Nanobody design review: flagellar FlhE from Halomonas

The starting design was a 121-residue nanobody modelled against an exposed loop of Halomonas FlhE. All structures and outcomes here are computed predictions, and none was measured at the bench.

Target sequence: MLGYWRYAISILVLALGLSAYAQGASSSWVTQVPGLMVVMSDRASRSEPVRPPAGATTPAAVIERVQWQYQHAPGAALQAWLCHPERCVSLSGMRGETRALSGISATTPLHFQFALNPGQRPVSVKGLQMIVDYQ

Starting nanobody: QVQLVESGGGLVQAGGSLRLSCAASGFTISDYYGYWYRQAPGKEREWVAAINPSGSDIRYADSVKGRFTISRDNAKNTVYLQMNSLKPEDTAVYYCNVDKETSFGRYLDYWGQGTQVTVSA

A model of the two together, with the target as the first chain:
């Protein structure tokens, strides 16, 4: 009786281990784009497109997670988004991650989008980077 | 056929003035935002001034505020930069740029070829 249950448990653990091992494979790409000045108060400003490096993805690749960062001077404030052509995700702070684009094509370019708060002086934004984890 | 052409650059002594013009041909700039940029030798291009289509929102870099004035005359299809109290640090090639949003996240823009401004001490 004990040997029968030990074999059954071992089979179950092995199967779970194989499933976890197979799911552990993932890929990512990293792209930086030039900084920009956010100067007009009556429109948003967008970054250059954030594209996968050549050969980084396949046509079937889909986004799992996006890590992002940018920098501006202390005391400056602005609204920020991470955008895909179909939708934008609001960003909090100067770095973070989001899964809100999960399942969308990883080959379509993304961009940062920024807007000044009312009364805000022009803001220089630098250090624009995305890390896209995809499947 | 479509182009922006800057003019009005030249050599001027410190404390002097110049007026730059940016004339559009082959398209109408009345729906476009207007910008001036400059690039000094060995430096990155920097933004100088901006104006929205109606002229109701105007912005300047801190380094030129109070000395430079951006304006536009949509009837003449032209954007201007009046530069007063010029300093040697203002020496650069000045570029005109105009853009407009055509759909969410997409823009149509044009750049001029630049005009040299040299300010001698």
């Amino acid at each position: 009786m004990l040997g029968y249950w030990r074999y059954a448990i071992s089979i179950l653990v092995l199967a779970l281990g194989l499933s976890a091992y197979a799911q552990g494979a993932s890929s990512s790409w990293v792209t930086q784009v030039p900084g920009l000045m956010v100067v007009m108060s009556d429109r948003a400003s967008r970054s250059e497109p954030v594209r996968p490096p050549a050969g980084a993805t396949t046509p079937a690749a889909v986004i799992e997670r996006v890590q992002w960062q940018y920098q501006h001077a202390p005391g400056a404030a602005l609204q920020a988004w991470l955008c895909h052509p179909e939708r934008c995700v609001s960003l909090s702070g100067m770095r973070g991650e989001t899964r809100a684009l999960s399942g969308i094509s990883a080959t379509t370019p993304l961009h940062f989008q920024f807007a000044l708060n009312p009364g805000q002086r022009p803001v220089s934004v630098k250090g624009l980077q995305m890390i896209v984890d995809y499947q | 056929q479509v182009q922006l052409v800057e003019s009005g650059g030249g050599l001027v002594q410190a404390g002097g003035s110049l007026r730059l013009s940016c004339a559009a041909s082959g398209f109408t700039i009345s729906d476009y935002y207007g910008y001036w940029y400059r690039q000094a030798p060995g430096k990155e291009r920097e933004w100088v001034a901006a104006i929205n289509p109606s002229g109701s929102d105007i912005r300047y870099a801190d380094s030129v505020k109070g000395r430079f004035t951006i304006s536009r005359d949509n009837a003449k299809n032209t954007v201007y930069l009046q530069m007063n109290s010029l300093k040697p640090e203002d020496t650069a090639v000045y570029y005109c740029n105009v853009d407009k949003e055509t759909s969410f996240g997409r823009y149509l823009d044009y750049w001029g070829q630049g005009t040299q401004v040299t300010v001698s001490a």

Numbering is sequential along each chain, not by an antibody scheme. The nanobody's Tyr33, Tyr35, Asn52, Asp57 and Arg59 surrounded the target stretch from Val39 to Arg43. In its framework, Trp47 lay against target Met37, Val39 and Pro122, and Asp62 paired with target Arg121. From CDR3, Asp99 reached target Arg43, while Gly105 and Tyr107 met Arg46. Below, mutated positions are always the binder's, and their contact partners the target's.

1. Y33Q + I51L. Tyr33 had rested against Met40, Asp42 and Arg43 and hydrogen-bonded to Asp42, whereas Ile51 only grazed Met40. The prediction was for greatly impaired binding, with no reliable pose. Losing the well-connected aromatic ring was the likelier cause, though neither mutation was tested alone.

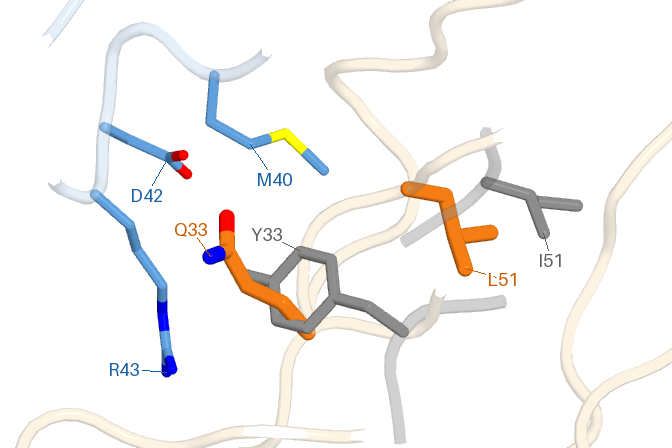
Y33Q + I51L near target Met40, Asp42 and Arg43, with old side chains gray, new ones orange and target residues blue. Only one of the repeated predictions is pictured each time, with dashes for its possible hydrogen bonds; the text counts only contacts that most of the models share.

2. D57I + Y107E. Asp57 had touched Met40 and hydrogen-bonded to Ser41, but sat near the like-charged Asp42. Tyr107 had bonded to the Ala44 backbone and leaned on Arg46. The modelled complex seemed more tightly bound, and both mutations were carried forward. Ile57 lay against Met40 and Asp42, Glu107 formed a salt bridge with Arg43 while still touching Arg46, and binder Ala50 met Met40. The new charge pair, the relieved repulsion or both may have helped.

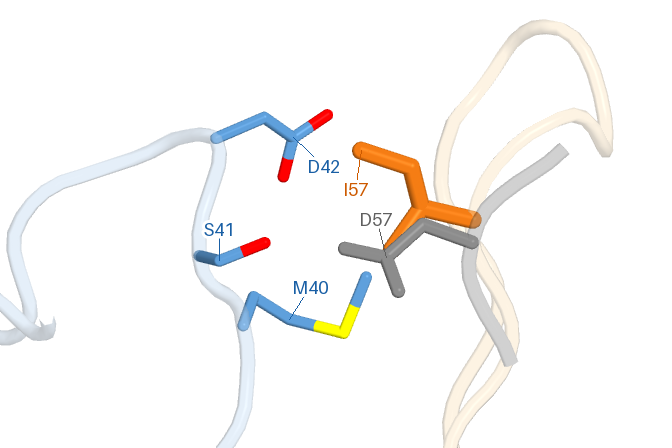
D57I beside target Met40, Ser41 and Asp42.

3. A50Y + N52I + E101D + G105R. Ala50 had touched Met40, Asn52 had hydrogen-bonded to Asp42, and Glu101 and Gly105 had held Arg46 by a salt bridge and a backbone bond, respectively. Against the best design so far, predicted binding deteriorated sharply, leaving no trustworthy placement. Crowding at position 50 or loss of the Asn52 bond could have been responsible.

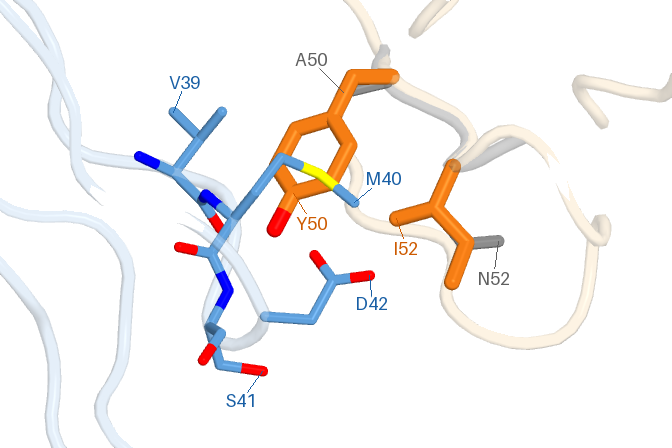
A50Y + N52I near target Val39 to Asp42, with the variant laid onto the earlier pose.

4. Y33L + D99N + E101L + E107S. Tyr33 had covered Met40, Asp42 and Arg43, Asp99 and Glu107 had paired with Arg43, and Glu101 with Arg46. Computed binding was severely impaired, and no dependable pose emerged. Removing the ring together with the acids facing these arginines probably cost both shape and charge complementarity.

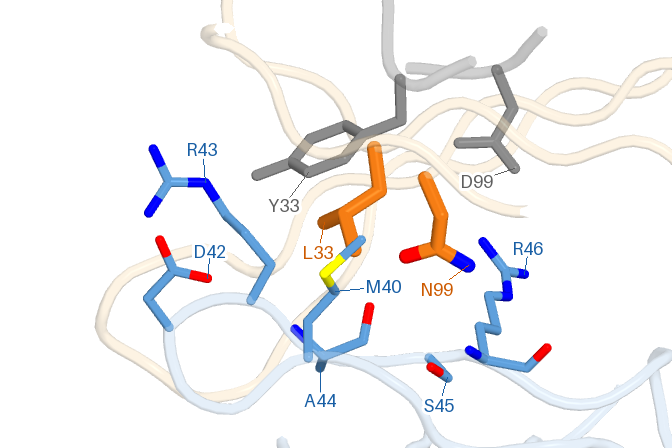
Y33L + D99N near target Met40 and Asp42 to Arg46.

5. I57D + F104R + G105P + R106Y. Ile57 had contacted Met40 and Asp42, and the Gly105 backbone had bonded to Arg46. Arg106 only brushed Arg46, and Phe104 had no stable partner. The predicted complex seemed more loosely bound. Pro105 met Arg46 without the hydrogen bond, Tyr106 reached Pro49 and Pro109, and Arg104 found no lasting contact. Asp57 touched Met40 but again neighbored Asp42, while binder Ala50 left Met40 and Glu107 lost its bridge to Arg43. These costs apparently outweighed the new packing.

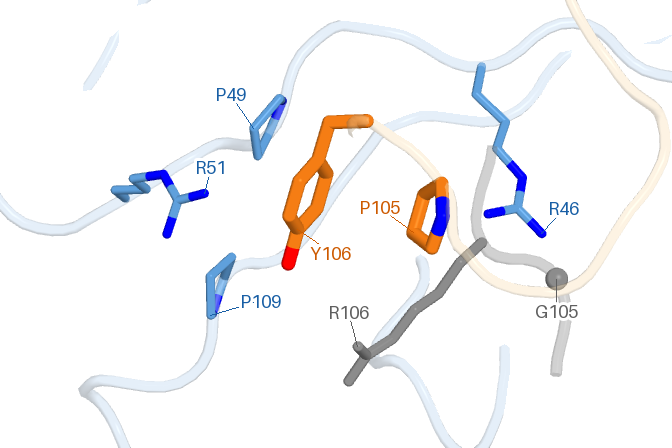
R106Y + G105P near target Arg46, Pro49, Arg51 and Pro109, with the old binder laid onto the new pose.

6. A50P + I57Y + R59K + F104Y. Ala50 and Ile57 had both touched Met40, Ile57 also met Asp42, Arg59 skimmed Val39 to Ser41, and Phe104 had no regular contact. Predicted binding fell far below the best design so far, with no credible pose. Proline may have distorted the strand leading into CDR2, or tyrosine crowded position 57.

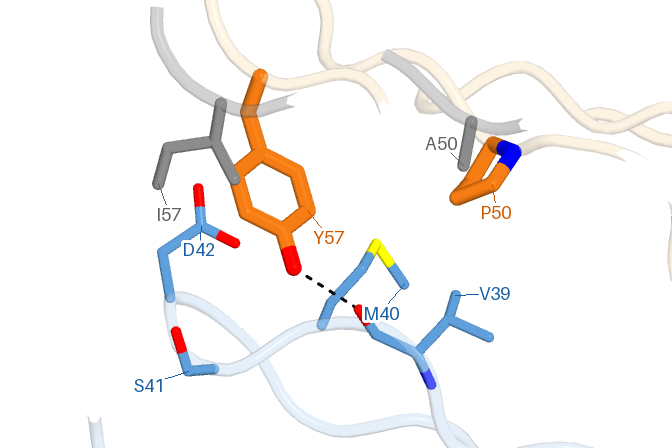
I57Y + A50P near target Val39 to Asp42.

7. E101D + G105L. Both old residues had engaged Arg46, Glu101 through its charge and Gly105 through its backbone. The prediction showed essentially unaltered binding, and the pair was not adopted. The shorter Asp101 bridged to Arg43 instead, displacing or replacing the Glu107 bridge, and Leu105 hardly reached Arg46. Binder Ser103 gained a backbone bond to Arg46, so the contacts seemed to have been traded evenly.

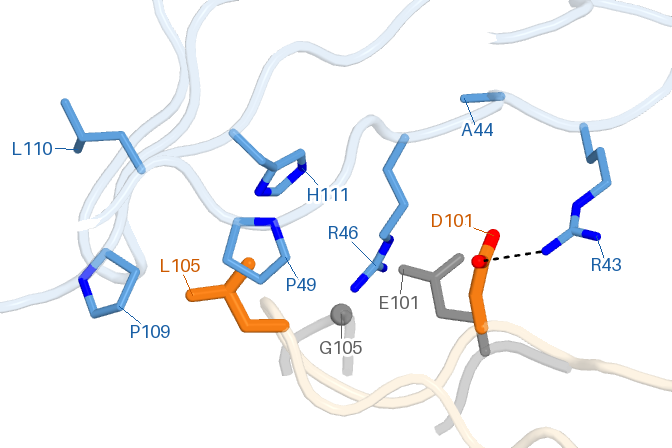
E101D + G105L among target Arg43, Ala44, Arg46, Pro49 and Pro109 to His111.

8. N52E + G105D. Asn52 had hydrogen-bonded to Asp42, and the Gly105 backbone to Arg46. The computed complex seemed far more loosely bound and had no reliable arrangement. Glu52 would have set a negative charge against Asp42, a plausible cause, although Asp105 may have contributed.

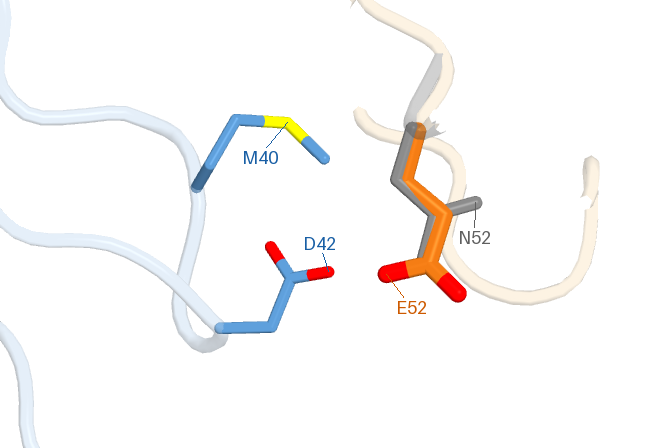
N52E near target Met40 and Asp42, with the variant laid onto the earlier pose.

9. Y35L + R106V. Tyr35 had lain against Met40 and hydrogen-bonded to Arg43, while Arg106 only grazed Arg46. Relative to the best design so far, predicted binding deteriorated. Leu35 made no consistent contact, binder Ala50 lost Met40, and Val106 remained as marginal as the arginine. Leucine probably lacked the reach to stand in for tyrosine.

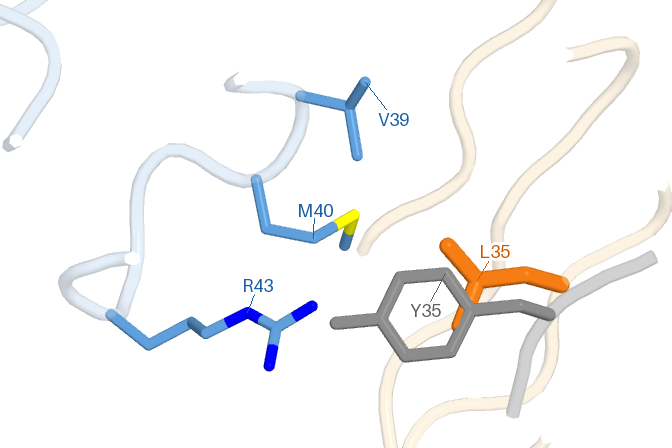
Y35L near target Val39, Met40 and Arg43.

10. Y35H + G105R. Tyr35 had contacted Met40 and Arg43, and Gly105 had made its backbone bond to Arg46. The prediction was for impaired binding. Both hydrogen bonds survived, and binder Glu101 gained contact with Arg43, but neither His35 nor Ala50 packed against Met40. This suggested that Tyr35 mattered for its bulk, although the added positive charge near Arg46 may also have hurt.

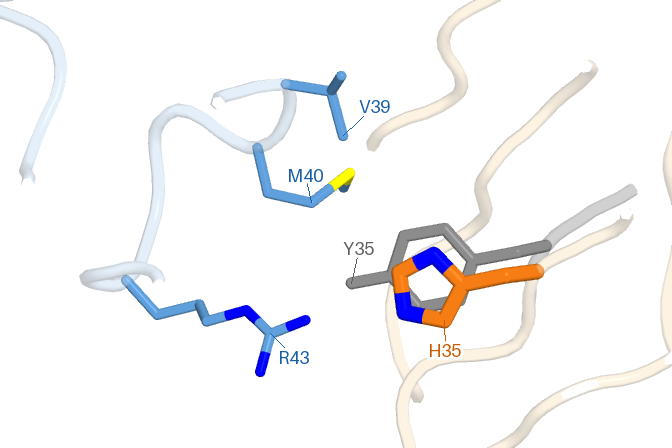
Y35H near target Val39, Met40 and Arg43.

11. I57D + E101R + G105P + E107S. Ile57 had touched Met40 and Asp42, Glu101 and Gly105 had held Arg46, and Glu107 had paired with Arg43. The modelled complex seemed much more loosely bound, and the pose shifted. Arg101 bonded to the Asp42 backbone and Pro105 kept a backbone bond to Arg46, but Ser107 scarcely reached either arginine and Asp57 was left with only its repulsion from Asp42. Binder Tyr35, Ala50 and Asn52 lost their holds on Arg43, Met40 and Asp42, respectively. Removing acids and adding a base probably suited this positive patch poorly.

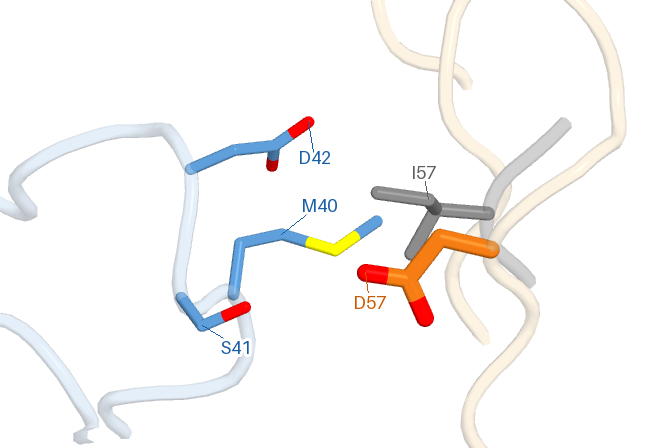
I57D beside target Met40, Ser41 and Asp42.

12. E101D + T102V + F104R + G105L. Glu101 and Gly105 had engaged Arg46, while Thr102 and Phe104 had no stable partners. Predicted binding improved, and all these mutations were carried forward. Asp101 bridged both Arg43 and Arg46, binder Ser103 and Arg104 made backbone bonds to Arg46, and Leu105 reached Pro85. Val102 stayed out of contact. Since E101D + G105L alone had been neutral, the gain apparently needed T102V, F104R or both, perhaps to reshape CDR3.

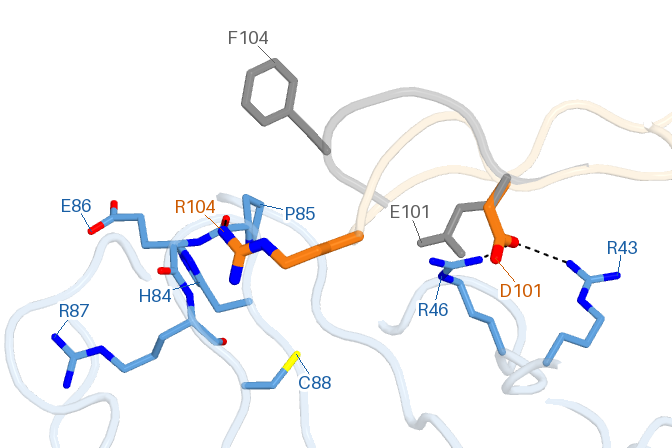
F104R + E101D near target Arg43, Arg46 and His84 to Cys88, with the old binder laid onto the new pose.

13. Y32W + G34P + I57D + D99L. Tyr32 and Gly34 had made no lasting contact, Ile57 had touched Met40 and Asp42, and Asp99 had paired with Arg43. The prediction was for improved binding, and the whole set was kept. Asp57 touched Met40 and bonded to the side chain and backbone of Ser41, despite the nearby Asp42. Binder Arg59 gained Val39, Arg104 a backbone bond to Gln113, and Leu105 contact with Cys83. Leu99 only brushed Arg43, which binder Asp101 and Glu107 still held. Trp32 and Pro34 remained off the interface, so the contacts did not reveal their role.

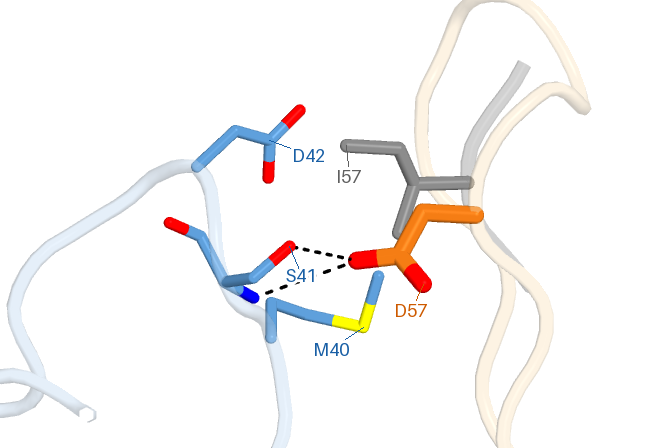
I57D with target Met40, Ser41 and Asp42.

14. I51V + N52Y + R59Q + E107G. Ile51 had grazed Met40, and Asn52 had touched it while bonding to Asp42. Arg59 had lain against Val39 and Pro122 and bonded to Ser41 and the Gln120 backbone. Glu107 had bridged Arg43 and Arg46. The computed complex seemed far more loosely bound, with no dependable pose. Several anchors went at once, so none could be singled out.

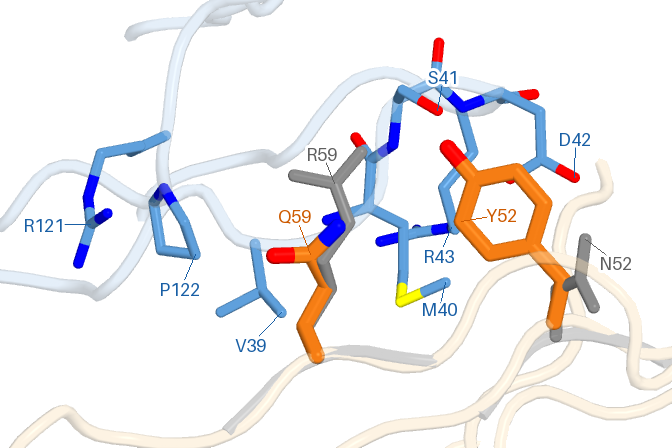
R59Q + N52Y near target Val39 to Arg43, Arg121 and Pro122, with the variant laid onto the earlier pose.

15. D57Y + D101G + L105P + R106Y. Asp57 had held Met40 and Ser41, and Asp101 both Arg43 and Arg46. Leu105 had bonded to Arg46 through its backbone and nestled against Cys83, Pro85, Cys88 and His111, while Arg106 was peripheral. Against the best design so far, predicted binding deteriorated greatly, and no convincing pose remained. Losing the salt bridges and the leucine packing probably undid the grip of CDR3, and Tyr57 may have added crowding.

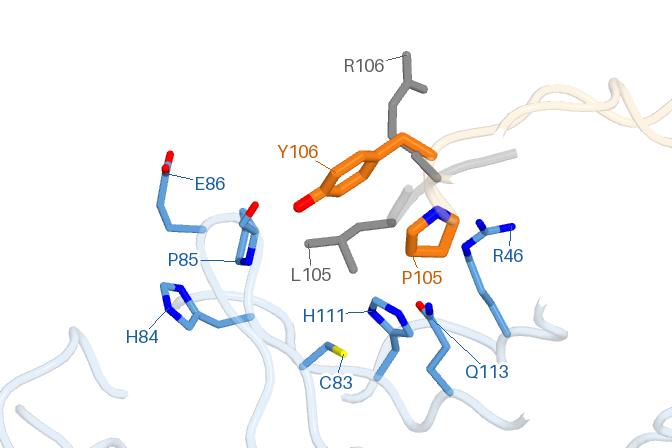
L105P + R106Y near target Arg46, Cys83 to Glu86, His111 and Gln113, with the variant laid onto the earlier pose.

Variant 13 was the best overall, with a confidently modelled interface and far better predicted binding than the start. It carried Y32W + G34P + D99L + E101D + T102V + F104R + G105L + Y107E, with position 57 back at aspartate.

Final nanobody: QVQLVESGGGLVQAGGSLRLSCAASGFTISDWYPYWYRQAPGKEREWVAAINPSGSDIRYADSVKGRFTISRDNAKNTVYLQMNSLKPEDTAVYYCNVLKDVSRLRELDYWGQGTQVTVSA

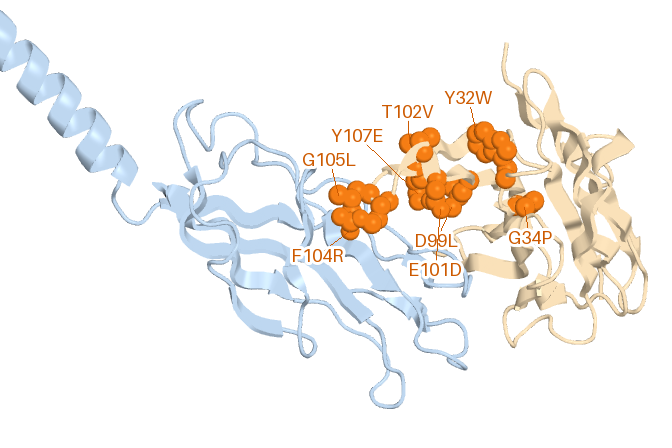
The whole final complex, with the target pale blue, the binder pale orange and side chains that differ from the start as orange spheres.

The predictions favored a close fit around target Val39 to Arg43, with tyrosines at binder positions 33 and 35 and a small, neutral hydrogen-bonding residue, Asn52, facing Asp42. Every variant replacing one of these fared worse, though always alongside other mutations. Binder Trp47 and Arg59 covered target Val39 and Pro122, and Asp62 paired with Arg121. Position 57 accepted isoleucine or aspartate depending on context, with aspartate faring well when it bonded to Ser41.

Target Arg43 and Arg46 were best matched by acids at binder positions 101 and 107, supported by CDR3 backbone bonds to Arg46. With those in place, the acid at 99 was dispensable. In the favored CDR3 sequence, Leu105 added hydrophobic packing against the target's Cys83, Pro85, Cys88 and His111. The changes to avoid, judging from these combined mutations, were removing the acids at 101 or 107, shrinking the CDR1 tyrosines at 33 and 35, replacing Ala50 or Asn52, and placing tyrosine at 57 or proline at 105.